# A nanobody against a bacterial HicB family antitoxin

The starting design is a 119-residue nanobody (VHH) that sits across a helix and a neighbouring strand of its target, a HicB family antitoxin from a bacterial type II toxin-antitoxin system. Nothing here was measured: all structures and outcomes are computed predictions.

Target sequence: MKVLAFTAIFRKEGKEYSAFCPEFEVASCGSSIEEAQKNLTEAVHLYLESAKDLGILPDIMEEAGFEENKSVTASERYVAQITTQITGV

Starting design: QVQLVESGGGLVQAGGSLRLSCAASGSIDGSAMFGWYRQAPGKQRELVAAITYLGRALYADSVKGRFTISRDNAKNTVYLQMNSLKPGDTAVYYCNLKRIEEPGIESYWGQGTQVTVSS

Structure prediction before any mutation:
């Protein structure tokens, strides 16, 4: 059994939180960060199972940047905060 | 316990359209995934389309560009819009709901609705 590591980006949206996985473009929500994370984890799991049923899981994983032959499979993605100047504010 | 009820099947000429609906009874959590499967005579049941709670969809290559899966979470309902239908799309179509039930995946199935595409 392989462990899949993927990215979760959280946003507070009023009284709820949304979570987004950019690797697979799957989203979830919940009343707490913990719930949104649980829902995202389950949604990604089911998404990948459906991709497997369709016979396209290898293509999905490659497109998402996952490398094979690891006990922990992680996407090659980079996150940074960058700046720009905005005049008039 | 979740019950699934399909509707919208029928007889249609090739090139026509049908919209299938599947209403789920009971509580559906925010991680559950709907799918449409089909089974033609003498063939294995196959996944046609699936959709996550917030709308990420997957399609079989044989239906891409012709079928669209969607869901309305307020109504606990999933839809399959089938356009440009071909005789090869003739099958019983089944609604499916999957959810994680530690440690496995539980599936719930509808009774199926017949779609027949005539030449």
């Amino acid at each position: 059994m392989k462990v899949l590591a993927f990215t979760a980006i959280f946003r507070k949206e009023g009284k709820e939180y949304s979570a987004f996985c950019p690797e697979f473009e799957v989203a979830s929500c919940g009343s707490s960060i913990e719930e949104a994370q649980k829902n995202l984890t389950e949604a990604v799991h089911l998404y990948l199972e459906s991709a497997k049923d369709l016979g396209i899981l290898p293509d999905i994983m490659e497109e998402a940047g996952f490398e094979e032959n690891k006990s922990v499979t992680a996407s090659e993605r980079y996150v940074a905060q960058i700046t720009t100047q905005i005049t008039g504010v | 316990q979740v019950q699934l009820v399909e509707s919208g099947g029928g007889l249609v000429q090739a090139g026509g359209s049908l919209r299938l609906s599947c209403a789920a009874s009971g509580s559906i959590d925010g991680s559950a995934m709907f799918g449409w499967y089909r089974q033609a005579p003498g063939k294995q049941r196959e996944l046609v389309a699936a959709i996550t709670y917030l709308g990420r969809a997957l399609y079989a290559d044989s239906v891409k560009g012709r079928f669209t899966i969607s869901r309305d979470n307020a109504k606990n309902t999933v839809y399959l819009q089938m356009n440009s239908l071909k005789p090869g799309d003739t099958a019983v179509y089944y609604c499916n709901l999957k959810r994680i039930e530690e440690p496995g995946i539980e599936s719930y199935w509808g009774q199926g609705t017949q779609v027949t595409v005539s030449s």

Numbering is sequential along each chain, with no antibody scheme. In the binder's CDR1, S31 hydrogen-bonds to target E42, and M33 lies against target L46, Y47 and S50 on the helix. Binder Y37, L47, T52, L58, I100 and I105 also meet this helix.

In CDR2, binder L54 covers target A27 and S28 on the strand. Binder R56 forms a salt bridge with target E25, touches target V26, and hydrogen-bonds to the target's Y47 and F24 backbone.

Each variant is built on and compared with the baseline, the best design so far.

## A to G at position 32 and T to I at position 52

Is this variant predicted to bind better than the baseline, worse, or the same? Far worse.

Binder position 32 only grazes target L46 either way. Binder I52 keeps threonine's contact with target Y47 and adds target A43, but binder R56 loses target V26 and its backbone hydrogen bond, while gaining a salt bridge to target E63. Extra bulk or glycine's flexibility may unsettle the loops.

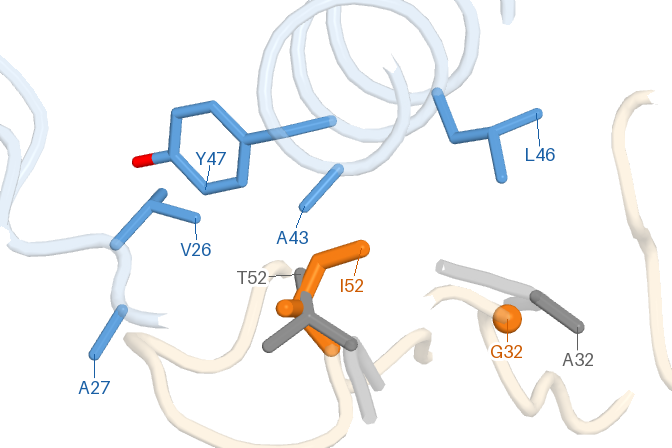
Binder changes A to G at 32 and T to I at 52, old side chains gray and new orange, with target V26, A27, A43, L46 and Y47 in blue. These views use one predicted model apiece and draw its polar contacts as dashes; the text counts only contacts that most of the models share.

## L to H at position 54 and Y to A at position 59

Might this variant be expected to bind more poorly? No; binding should be similar, and the baseline stays.

Binder H54 still covers target A27 and S28 and also reaches target C29. Binder Y59 only brushes target L54, as does alanine, so its ring may contribute little.

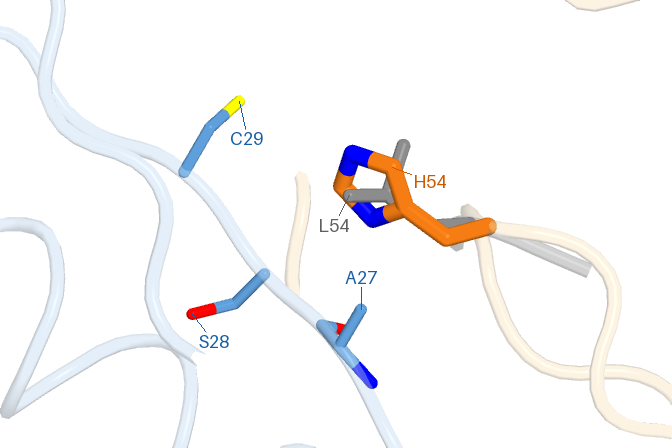
L to H at binder position 54, with target A27, S28 and C29.

## R to K at position 56

For binding, is lysine here an upgrade or a downgrade? Neither; the prediction is a sideways move, and it is not kept.

Binder K56 loses both of arginine's hydrogen bonds but retains the salt bridge to target E25 and packing against target V26 and Y47. A long, positive side chain seems sufficient.

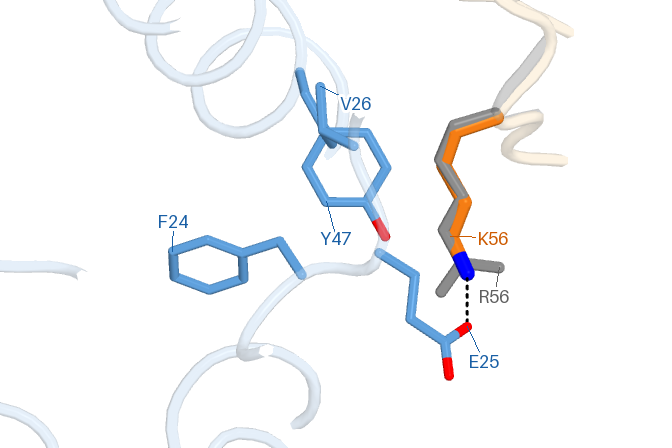
R to K at binder position 56, with target F24, E25, V26 and Y47.

## R to Y at position 99

What does this change do to complex formation? It is predicted to leave it about the same, so arginine stays.

Both side chains at this CDR3 position merely skim target L46. The aromatic ring finds no new surface to cover.

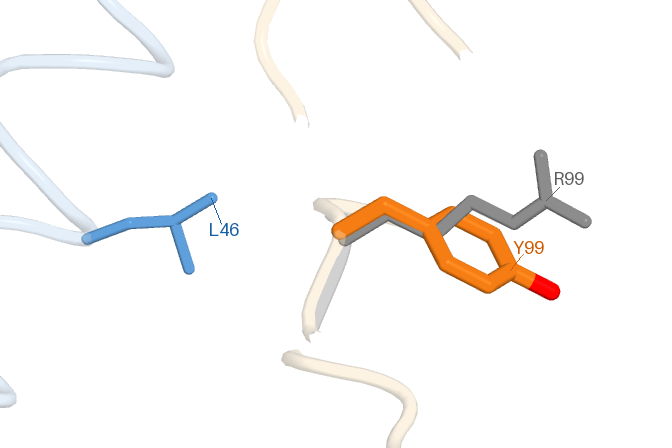
R to Y at binder position 99, with target L46.

## R to H at position 56

If the budget covers only variants that improve binding, does this one qualify? It doesn't; predicted binding goes down.

Binder H56 keeps the hydrogen bonds to target F24 and Y47 but loses the salt bridge to target E25 and the contact with target V26. Histidine is shorter and mostly neutral, suggesting that charge and reach matter more than those bonds.

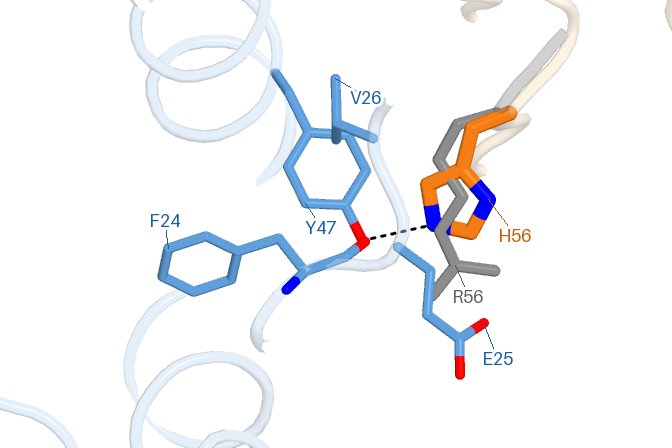
R to H at binder position 56, with target F24, E25, V26 and Y47.

## L to I at position 54

Is modelled binding better, worse or the same with isoleucine here? Worse.

Binder I54 touches target A27 and S28 as leucine does, while binder R56 loses target V26. Branching close to the backbone may fit the strand less well, though the contacts offer little explanation.

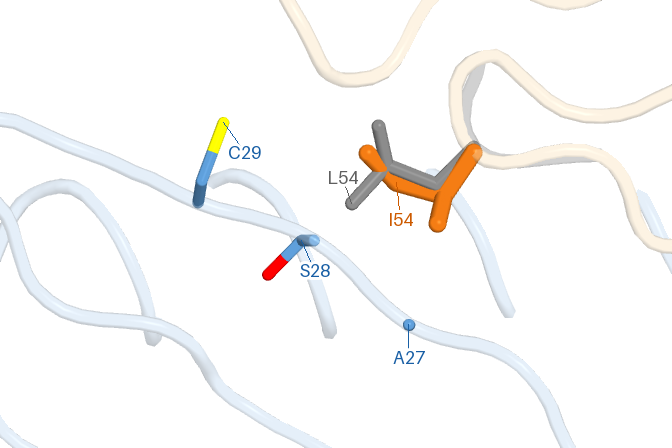
L to I at binder position 54, with target A27, S28 and C29.

## E to V at position 106

Would poorer binding be expected from this change? No; it should be similar, and the baseline stands.

Neither side chain at this CDR3 position makes lasting contact with the target, which probably explains why removing the charge matters so little.

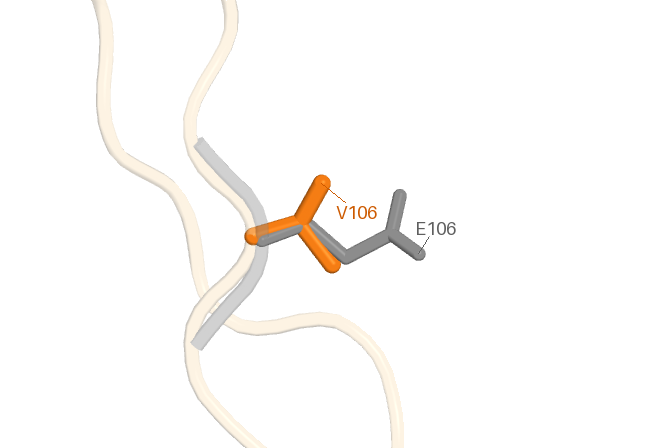
E to V at binder position 106, with no target residue near enough to draw.

## S to R at position 31 and K to W at position 98

Is this pair an upgrade or a downgrade for binding? A large predicted downgrade.

In the baseline, binder S31 nestles against target N39 and E42, and binder K98 grazes target L46. The variant cannot be placed reliably, so its contacts are unknown. Two bulkier residues may crowd the helix, but neither can be blamed alone.

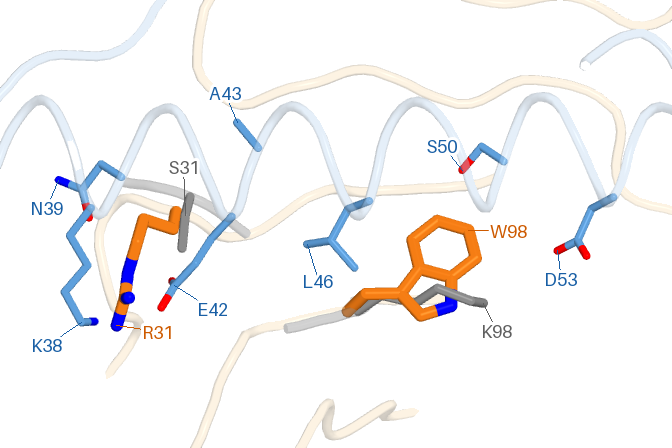
S to R at binder position 31 and K to W at 98, laid onto the baseline pose, with target residues including N39, E42 and L46.

## G to V at position 30 and L to F at position 54

How does this pair affect complex formation? Complex formation is predicted to be favoured, and both changes enter the baseline.

Where glycine hardly reaches target N39, binder V30 rests against target C29 and N39. Binder F54 keeps target A27 and S28 and extends to target C29. Added hydrophobic cover around the strand plausibly outweighs the contacts that binder M33, T52 and R56 lose, though neither change is tested alone.

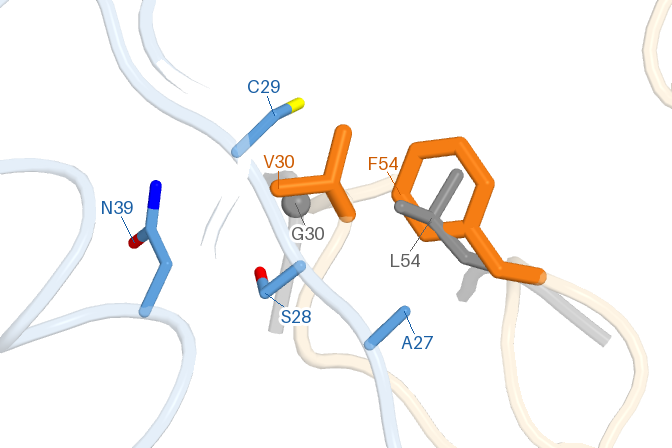
G to V at binder position 30 and L to F at 54, with target A27, S28, C29 and N39.

## M to Q at position 33 and L to V at position 58

With funds only for improved binders, does this variant make the cut? It doesn't; predicted binding falls sharply.

Binder M33 covers target L46 and Y47 in the baseline, and binder L58 spans target Y47, S50, A51 and L54. No dependable pose emerges for the variant. A polar amide and a shorter side chain may together leave this largely hydrophobic face poorly covered.

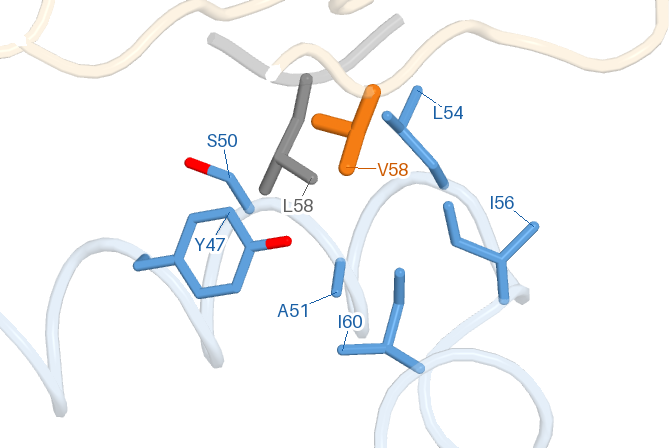
L to V at binder position 58, with target Y47, S50, A51, L54, I56 and I60.

## R to K at position 56, alongside binder V30 and F54

Is lysine better, worse or the same in this setting? Predicted binding is about the same, and arginine remains.

Binder K56 again gives up the two hydrogen bonds while holding the salt bridge to target E25, and it picks up target V26. This supports charge as the important feature.

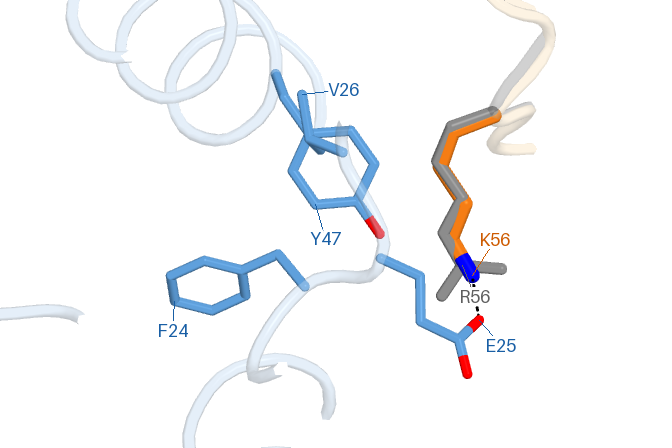
R to K at binder position 56, with target F24, E25, V26 and Y47.

## R to F at position 56

Might phenylalanine here weaken binding? Yes, much poorer binding is expected.

Binder F56 still lies against target E25 and Y47, but the salt bridge and both hydrogen bonds disappear. A nonpolar ring beside an unpartnered carboxylate is probably costly.

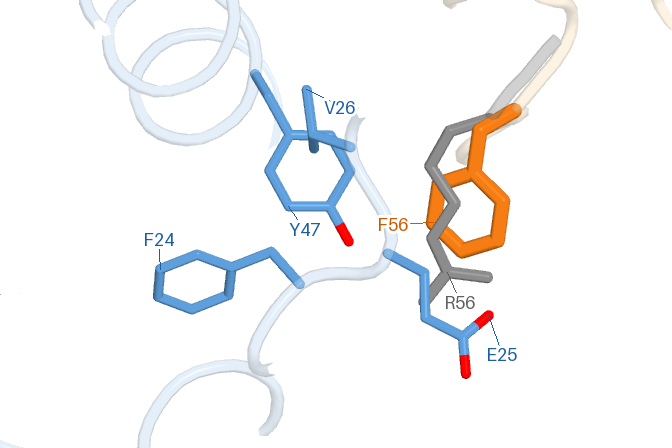
R to F at binder position 56, with target F24, E25, V26 and Y47.

## R to S at position 56 and Y to M at position 59

Do these changes upgrade or downgrade binding? The prediction is a downgrade.

Binder S56 hydrogen-bonds to target F24 and Y47 but loses target E25. Binder M59, like tyrosine, only skims target L54 and I56, while binder V30 slides from target C29 and N39 to target A27 and S28. The missing salt bridge is a likely cause, as with histidine, but it is not isolated here.

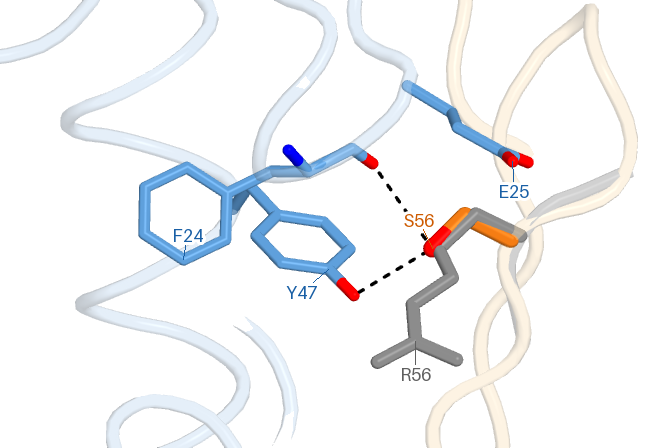
R to S at binder position 56, the old binder laid onto the new pose, with target F24, E25 and Y47.

## R to Q at position 99

What is the outcome for complex formation? It is predicted to be favoured, and binder Q99 joins the baseline.

Glutamine, like arginine, scarcely meets target L46. Elsewhere, binder M33 regains target S50 and binder T52 regains target Y47, but binder I100 loses target H45, binder I105 loses target E49, and binder D29 nears the like-charged target E42. These contacts do not clearly explain the gain. An indirect effect on loop shape is possible; charge removal alone seems insufficient, since tyrosine brings no benefit in the starting design.

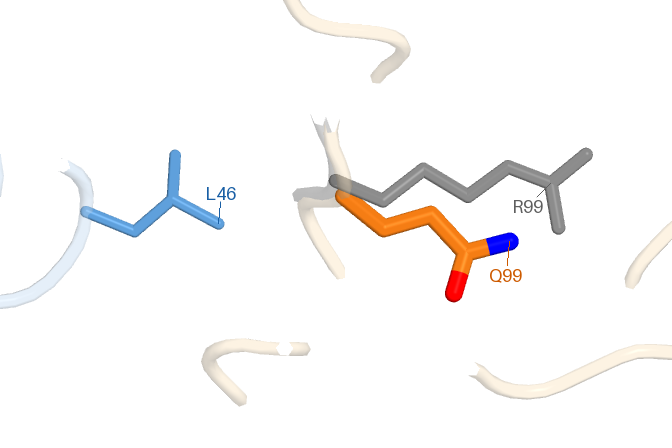
R to Q at binder position 99, with target L46.

## M to I at position 33 and R to K at position 56

Does this pair qualify for a budget reserved for better binders? It doesn't; modelled binding drops.

Binder I33 keeps target L46 and Y47 but loses target S50. The pose shifts, and binder K56 pairs with target E63 instead of E25. Since lysine alone is tolerated in earlier baselines, isoleucine is the likelier cause.

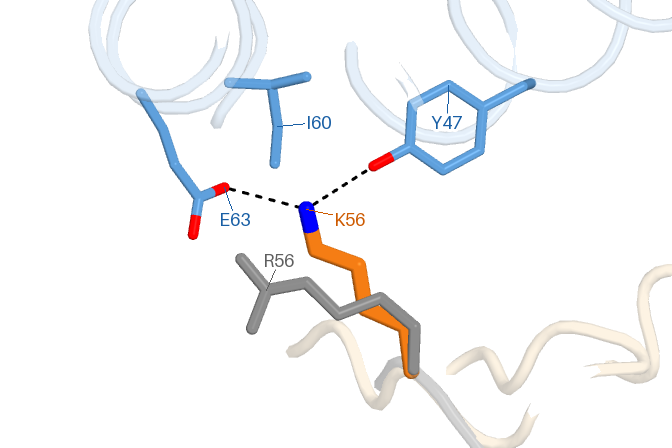
R to K at binder position 56, the old binder laid onto the new pose, with target Y47, I60 and E63.

## R to K at position 56 and P to D at position 103

Is this variant better than the baseline, worse, or the same? About the same in predicted binding, so neither change is kept.

Binder K56 lacks arginine's hydrogen bonds but preserves the salt bridge to target E25. Binder position 103 has no stable target contact as either residue, so its new charge probably matters little.

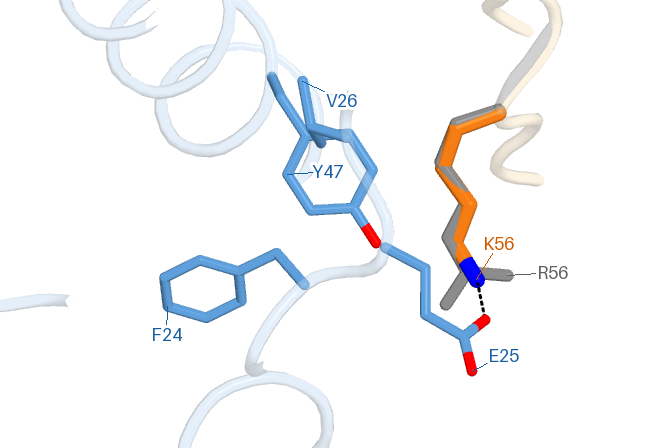
R to K at binder position 56, with target F24, E25, V26 and Y47.

## M to I at position 33

Might this change alone be expected to reduce binding? Yes, far poorer binding is expected.

Binder I33 again loses target S50, and binder V30 slips from target C29 and N39 to target A27 and S28. Hydrophobicity is apparently not enough: methionine's long, flexible chain may seat the binder in a way that branched isoleucine cannot.

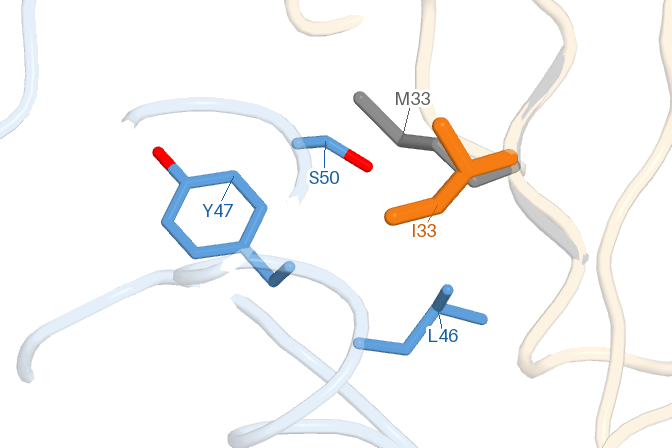
M to I at binder position 33, the old binder laid onto the new pose, with target L46, Y47 and S50.

## M to T at position 33

Is threonine here an upgrade or a downgrade? A steep downgrade in predicted binding.

Binder M33 spans target L46, Y47 and S50, whereas the variant settles into no trustworthy pose. Threonine is short, branched and polar, and probably cannot fill methionine's place.

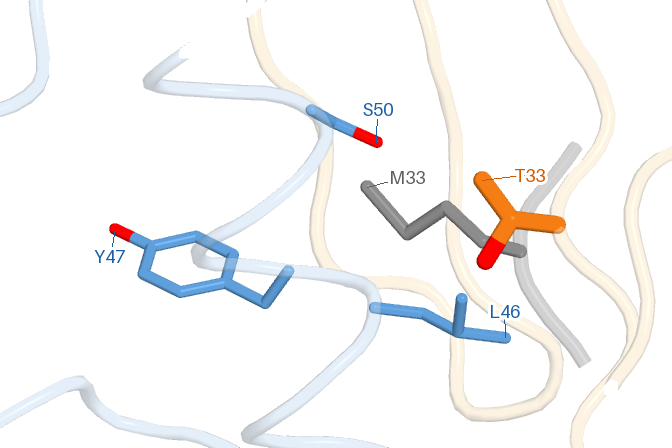
M to T at binder position 33, with target L46, Y47 and S50.

## The resulting design

The best design carries G to V at position 30, L to F at position 54 and R to Q at position 99. It is predicted to bind better than the start, with a confidently modelled interface.

Final sequence: QVQLVESGGGLVQAGGSLRLSCAASGSIDVSAMFGWYRQAPGKQRELVAAITYFGRALYADSVKGRFTISRDNAKNTVYLQMNSLKPGDTAVYYCNLKQIEEPGIESYWGQGTQVTVSS

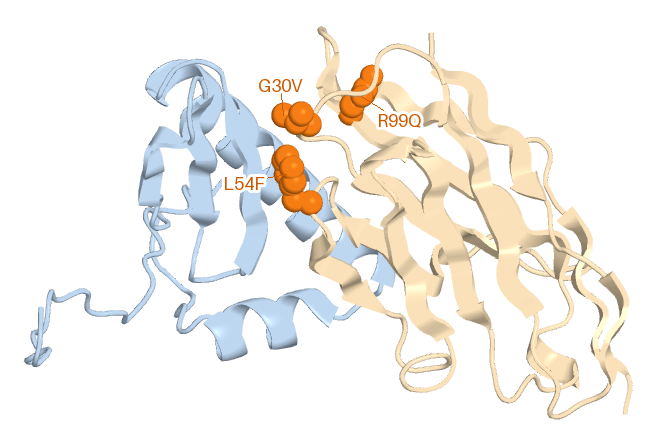
The whole final complex, target pale blue and binder pale orange, with side chains that differ from the start as orange spheres.

## What this target wants from a binder

The predictions favour hydrophobic cover of the target helix around L46, Y47 and S50, supplied by binder M33 with L47, T52, L58, I100 and I105. Beside the strand, they favour binder V30 and F54 together, plus a long positive residue at binder position 56, arginine or lysine, to pair with target E25. Glutamine is favoured at binder position 99 for unclear reasons, while the changes tried at 103 and 106 matter little.

They disfavour isoleucine or threonine at binder position 33, isoleucine at 54, and uncharged residues at 56. The paired changes at binder positions 32 and 52, 31 and 98, and 33 and 58 all fare very badly, so the cautious choice is to keep the starting residues there, including the small, hydrogen-bonding S31.